The target is azurin from the Bacteroidota/Chlorobiota group.

Target sequence: MKHIKSRSILGMLALSLLFIVSCGNDKNATTNENIPTVDELESLSKQDTIRVTLNSNDKMQFDKSEITVFEGQTVILTLHHTGTMTLSAMGHNFVLLTKGTAISDFTKQALKAKDNAYIPTDEKNVIAYTGLIGGGESVSVTFKAPEKGIYDFLCSFPGHYSIMKGKFNVN

Starting minibinder sequence: MFEEFKRELREYLRENEGEIPKGFQFYVEIDGEELLVTAFYDEKEDEFYVVFEEDGNGRLEYYSAREFYEELYDYIEEYFED

Backbone model:
């Protein structure tokens, strides 16, 4: 990759400030995450199957940065793309990585795997994944919760993983 | 020239259909720090969305096609002439 002359992008700061206030019509009433209470976690831990809904959008956001499941559970994760942009422009998936997988190493390999929804064909570092979806679409994956620990999840679409990522907790 | 940029952009995107999504990756240096930039063109809105990544953490910015041309075209000029 070439290093190119430094350019000022200071003009972007003014525009960025305007776009930071992207509350839209759902301002004040919108919560971006639902964090379970202790009592809710106890109730969820007693289920054999746990259903997880993950929303994504045209702003490159997941609606959760943290997901909690319990060892031994069957996980049914449903990803929704609530936006309108096409798969080729703003595609999203869910990818759950094994413990200790370096995200930067994984994403370099993922870029080479566009013909497989940006999932490397040697999936040793991937516990579960969905295909890519575009705006208005939904997809589900079912998998066994891995051993107790903290795992990374992300969207593997090029560039998205640096924003669309979070922690998958197996308690 | 902006009109020429728009023609080059459309041609590049058509010629690379079916490969890695029609995005651009390049480095930008700001105050001695090197940022990885990933940019995608949304033809319907005539805009780029641009992710600036430092140490694995991204920031999303939107550029009109003209803003992208004025600010960032020099970083992707080589994509059109290789």

All structures and effects described here were computed, and none was measured by experiment.

## Variant 1: T38F

In the T38F variant, the predicted bond with the target was stronger than in the starting design. Thr38, on the binder's second strand, lay against the target's Pro158 and Gly159. Phenylalanine kept both contacts and also reached the target's Leu111, so the larger ring probably covered more nonpolar surface. This variant became the working design.

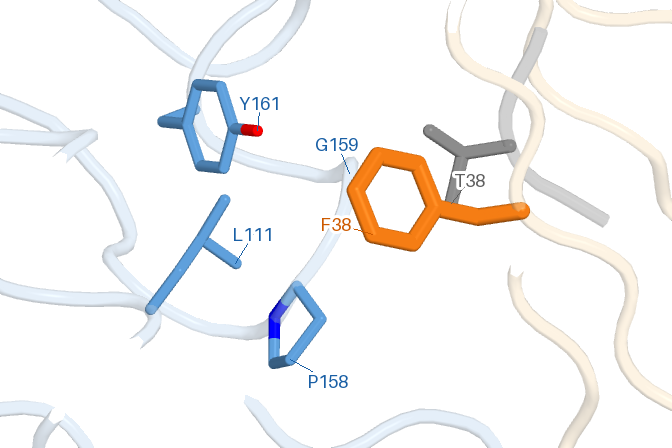
T38F, with the old side chain in gray, the new one in orange, and target residues Leu111, Pro158, Gly159 and Tyr161 in blue. The close-ups each come from a single predicted structure, whose polar contacts are dashed; only those that persist from model to model count as bonds in the text.

## Variant 2: L36K

For L36K, predicted binding was down. Leu36, also on the binder's second strand, had no consistent target contact, and lysine only grazed the target's Leu111. A charge may be unwelcome beside that nonpolar residue, but the contacts explain little. Leucine stayed.

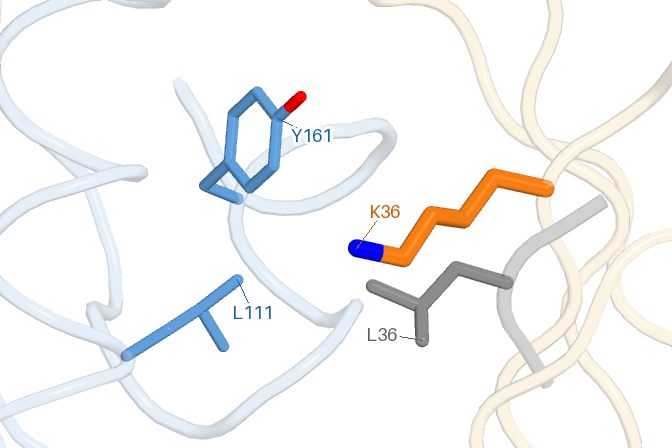
L36K, with target residues Leu111 and Tyr161.

## Variant 3: E53F

In silico, E53F lowered affinity sharply. Glu53, on the binder's third strand, hydrogen-bonded to the target's Tyr161 and rested against both it and Ser162. With phenylalanine, the binder could not be placed reliably. The site may need a polar, flexible side chain, and glutamate was retained.

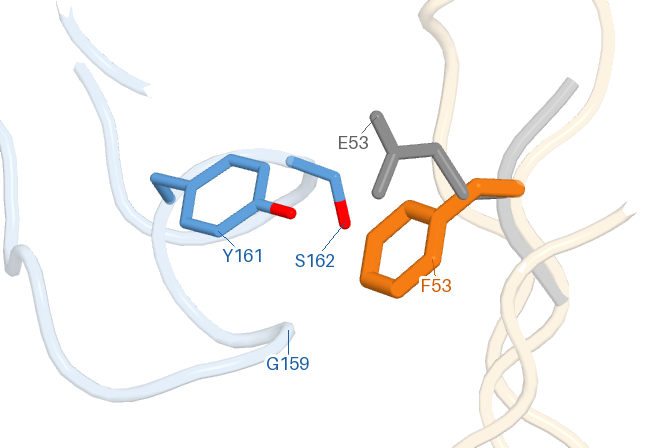
E53F laid onto the earlier design's pose, with target residues Gly159, Tyr161 and Ser162.

## Variant 4: F52Y

Against the working design, F52Y was predicted to bind more strongly. The binder's Phe52, on the third strand, had no stable partner in that design, whereas tyrosine settled against the target's Ile4. This packing may have outweighed the loss of the contacts between binder Glu53 and target Tyr161. The working design now carried T38F+F52Y.

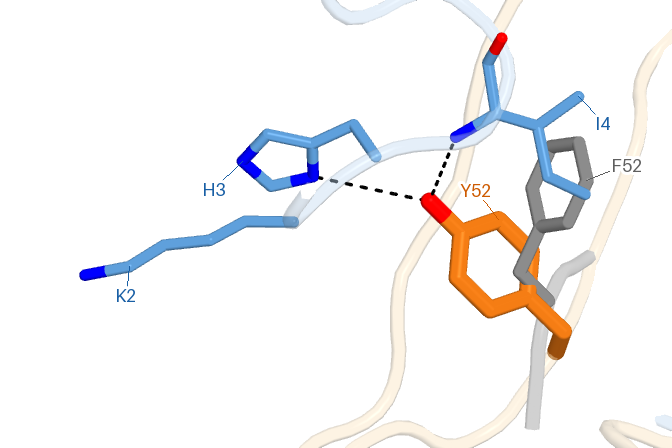
F52Y, with the old binder laid onto the new pose beside target residues Lys2, His3 and Ile4.

## Variant 5: Y49K

The expected effect of Y49K was much weaker binding. Tyr49, on the binder's third strand, nestled among the target's Met60, Met85 and Met90 and hydrogen-bonded to its His160 and Ala89 backbone. Lysine kept only the Met90 contact. Methionines pack well around aromatic rings, and a slender, charged side chain probably could replace neither the ring nor its hydroxyl. Tyrosine stayed.

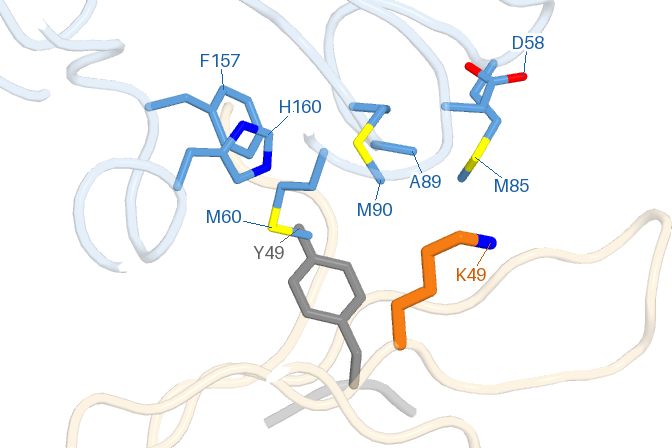
Y49K, with target residues including Met60, Met85, Ala89, Met90 and His160.

## Variant 6: F38Y

In the F38Y variant, the modelled bond with the target was far weaker than in the working design. Tyrosine kept the ring's contacts with the target's Leu111, Pro158 and Gly159 and added a hydrogen bond to its Tyr161, but the binder shifted. Accommodating the hydroxyl may have cost more than the new bond returned. Phenylalanine was retained.

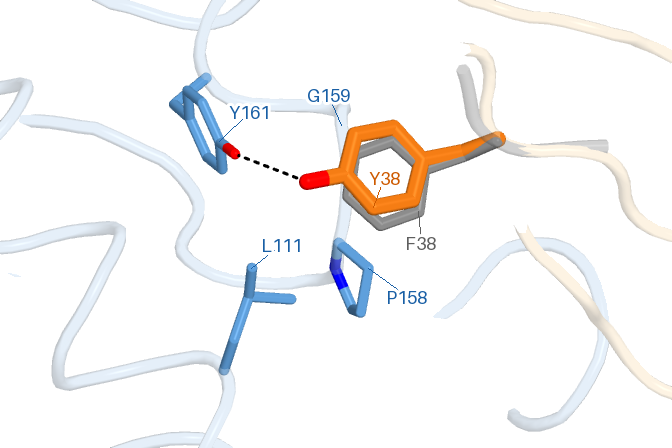
F38Y, with target residues Leu111, Pro158, Gly159 and Tyr161.

## Variant 7: Q25K

For Q25K, predicted binding was down steeply. Both side chains at this first-strand position merely brushed the target's Leu111, but the binder moved. Its Glu19 lost a salt bridge to target Lys114, and its Tyr49 lost packing with target Met60 while gaining some with Ala89. These indirect changes may explain the drop, and glutamine stayed.

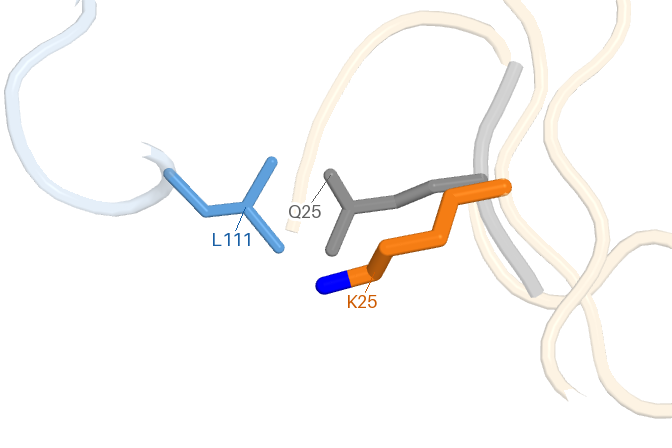
Q25K, with target residue Leu111.

## Variant 8: Y52D

In silico, Y52D greatly lowered affinity. The binder's Tyr52 had leaned on the target's Ile4, and with aspartate no trustworthy arrangement of the complex emerged. A short, charged side chain is a poor partner for isoleucine, and aspartate also tends to destabilize strands; either could have contributed. The replacement was dropped.

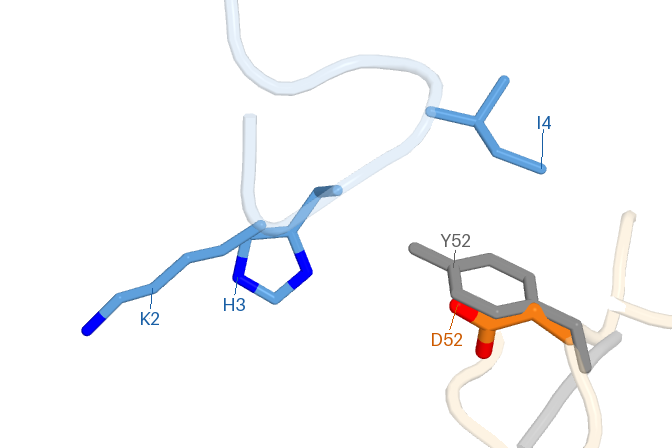
Y52D laid onto the earlier design's pose, with target residues Lys2, His3 and Ile4.

## Variant 9: Y52R

Against the working design, Y52R was predicted to bind far more weakly. Arginine lost the contact with the target's Ile4 and found no lasting alternative, and the binder changed position. With both charges faring poorly, this position appeared to prefer an uncharged aromatic residue. Tyrosine stayed.

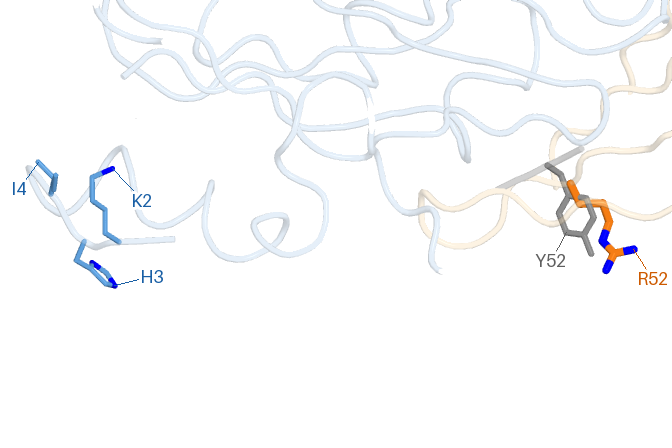
Y52R, with target residues Lys2, His3 and Ile4.

## Variant 10: E67R

The expected effect of E67R was much weaker binding. Glu67, on the binder's second helix, formed a salt bridge with the target's Lys5, while arginine, which would tend to repel lysine, held no regular contact.

The binder also shifted, separating its loop residues Glu19 and Ile20 from the target's Lys114, Leu87 and Tyr118. New packing between binder Tyr49 and target Ala89, and a hydrogen bond from binder Tyr62 to the target's Asp58 backbone, apparently did not compensate. Glutamate was retained.

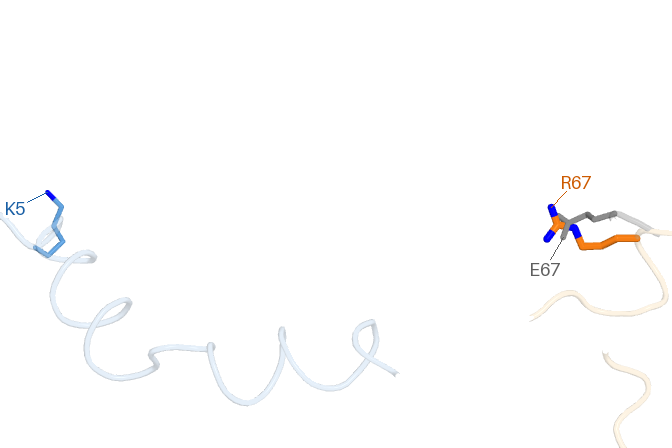
E67R, with target residue Lys5.

## Variant 11: E67L

In the E67L variant, the computed bond with the target was also far weaker. Leucine found nothing to replace the salt bridge with target Lys5, and the binder moved, losing the same contacts at its Glu19 and Ile20. Because leucine is neutral, the missing negative charge is a likelier explanation for both variants than repulsion alone. Glutamate again stayed.

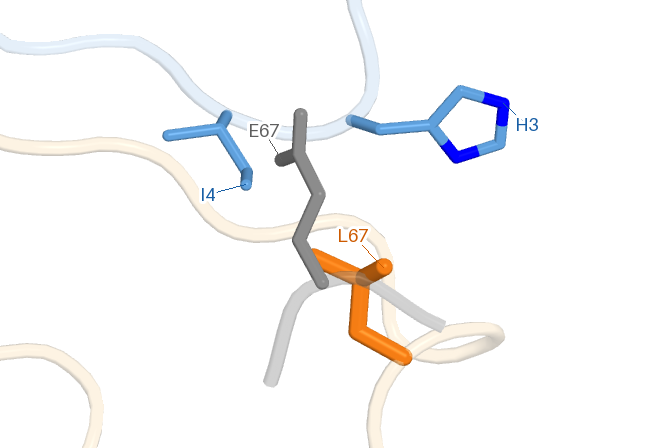
E67L, with the old binder laid onto the new pose beside target residues His3 and Ile4.

## Variant 12: K22N

For K22N, predicted binding was down. Lys22, in a binder loop, lay against the target's Ser88, and their backbones shared a hydrogen bond. Asparagine exchanged these for a different hydrogen bond to that serine, possibly rearranging the loop. As the binder shifted, its Tyr62 bonded to the target's Asp58 backbone, but its Glu19 and Ile20 again lost their partners. The replacement was not kept.

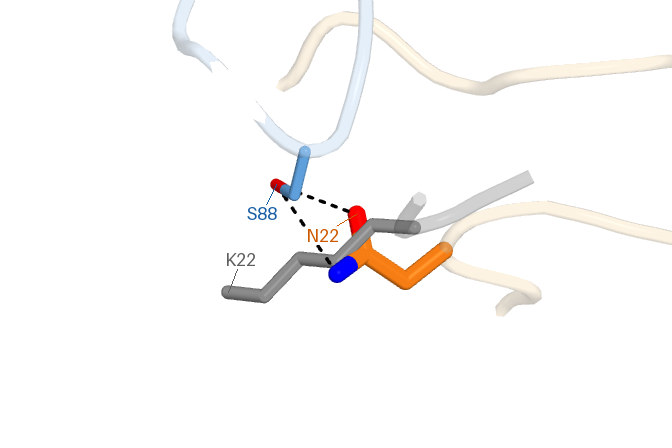
K22N, with target residue Ser88.

## Variant 13: E61I

In silico, E61I lowered affinity sharply. Glu61, on the binder's fourth strand, touched the target's Lys5 and hydrogen-bonded to its backbone. Isoleucine, whose side chain cannot make that bond, met target Ser6 instead. The repositioned binder gained a salt bridge from its Glu53 to target Lys165 but gave up the same loop contacts at Glu19 and Ile20. Glutamate, which may have helped set the binder's orientation, stayed.

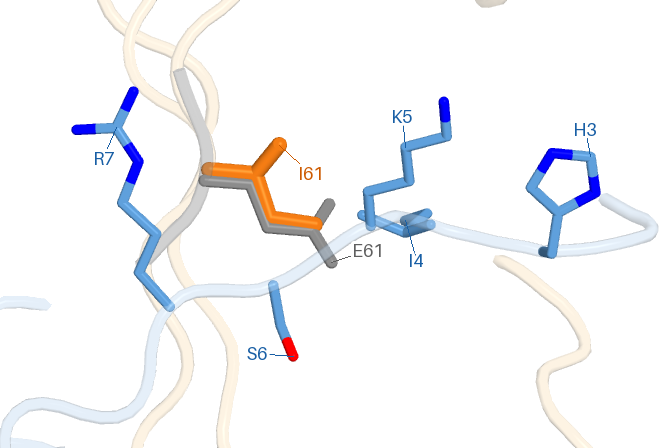
E61I, with target residues His3 through Arg7.

## Variant 14: K22L

Against the working design, K22L was predicted to bind more strongly. Unlike asparagine, leucine preserved both the packing and the backbone hydrogen bond with target Ser88. The binder shifted so that its Glu19 backbone also bonded to that serine, its Glu53 regained the hydrogen bond to target Tyr161, and its Phe40 traded target Pro158 for Ala89. The benefit probably came from this wider adjustment, since the local contacts were unchanged. K22L joined the working design.

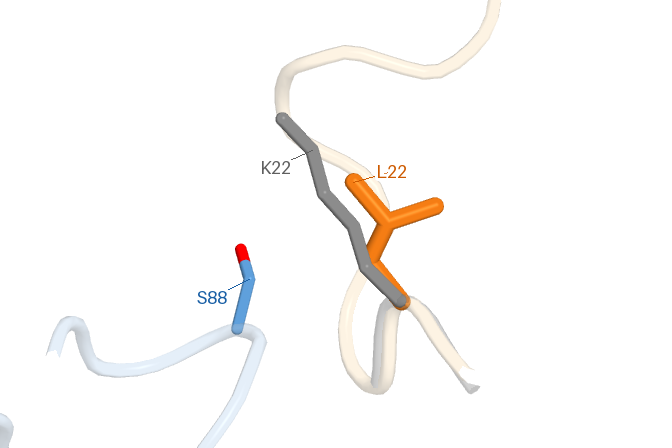
K22L, with target residue Ser88.

## Variant 15: V51Y

The expected effect of V51Y was much weaker binding. Val51, on the binder's third strand, fitted against the target's Met60 and Gly159. Tyrosine left the binder's placement uncertain, perhaps because its ring was too large for that space. Valine was retained.

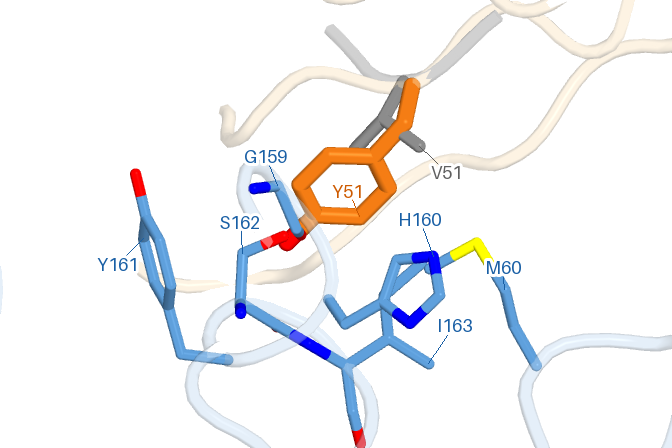
V51Y laid onto the earlier design's pose, with target residues including Met60, Gly159 and Ile163.

## The resulting design

The best design carried K22L+T38F+F52Y. Its interface was modelled with confidence, and it was predicted to bind far better than the starting design.

Final sequence: MFEEFKRELREYLRENEGEIPLGFQFYVEIDGEELLVFAFYDEKEDEFYVVYEEDGNGRLEYYSAREFYEELYDYIEEYFED

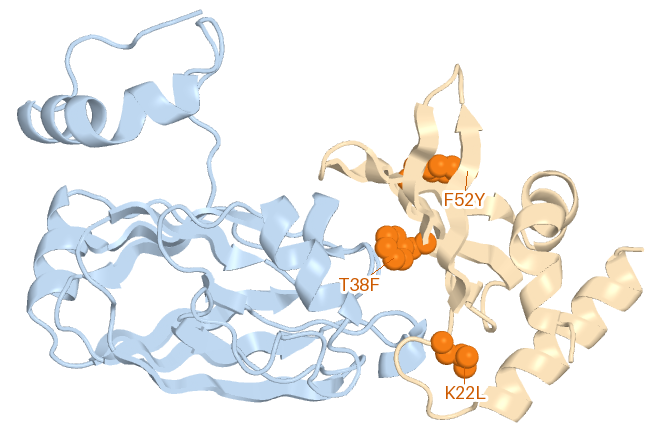
The whole final complex, with the target in pale blue, the binder in pale orange and the side chains changed by K22L+T38F+F52Y as orange spheres.

## What the predictions favored

The predictions favored a largely nonpolar core on the binder's strands. Tyr49 supplied a ring for the target's methionines and hydrogen bonds to its Ala89 and His160, with a compact Val51 alongside. Binder Phe38 covered the target's Leu111, Pro158 and Gly159, and binder Phe40, never varied, met its Ala89 and Phe157.

Around that core, they favored keeping the binder's Glu19 to Leu22 loop against the target's Leu87, Ser88, Lys114 and Tyr118, and a polar Glu53 beside target Tyr161. Tyrosine was preferred at binder position 52 and glutamate at 61 and 67, although their contacts near the target's amino terminus were not part of the final interface, which makes those explanations less secure.

The changes to avoid in the binder were large rings at 51 and 53, a ring hydroxyl at 38, lysine at 25, 36 or 49, a charge at 52, asparagine at 22, and loss of the glutamate at 61 or 67.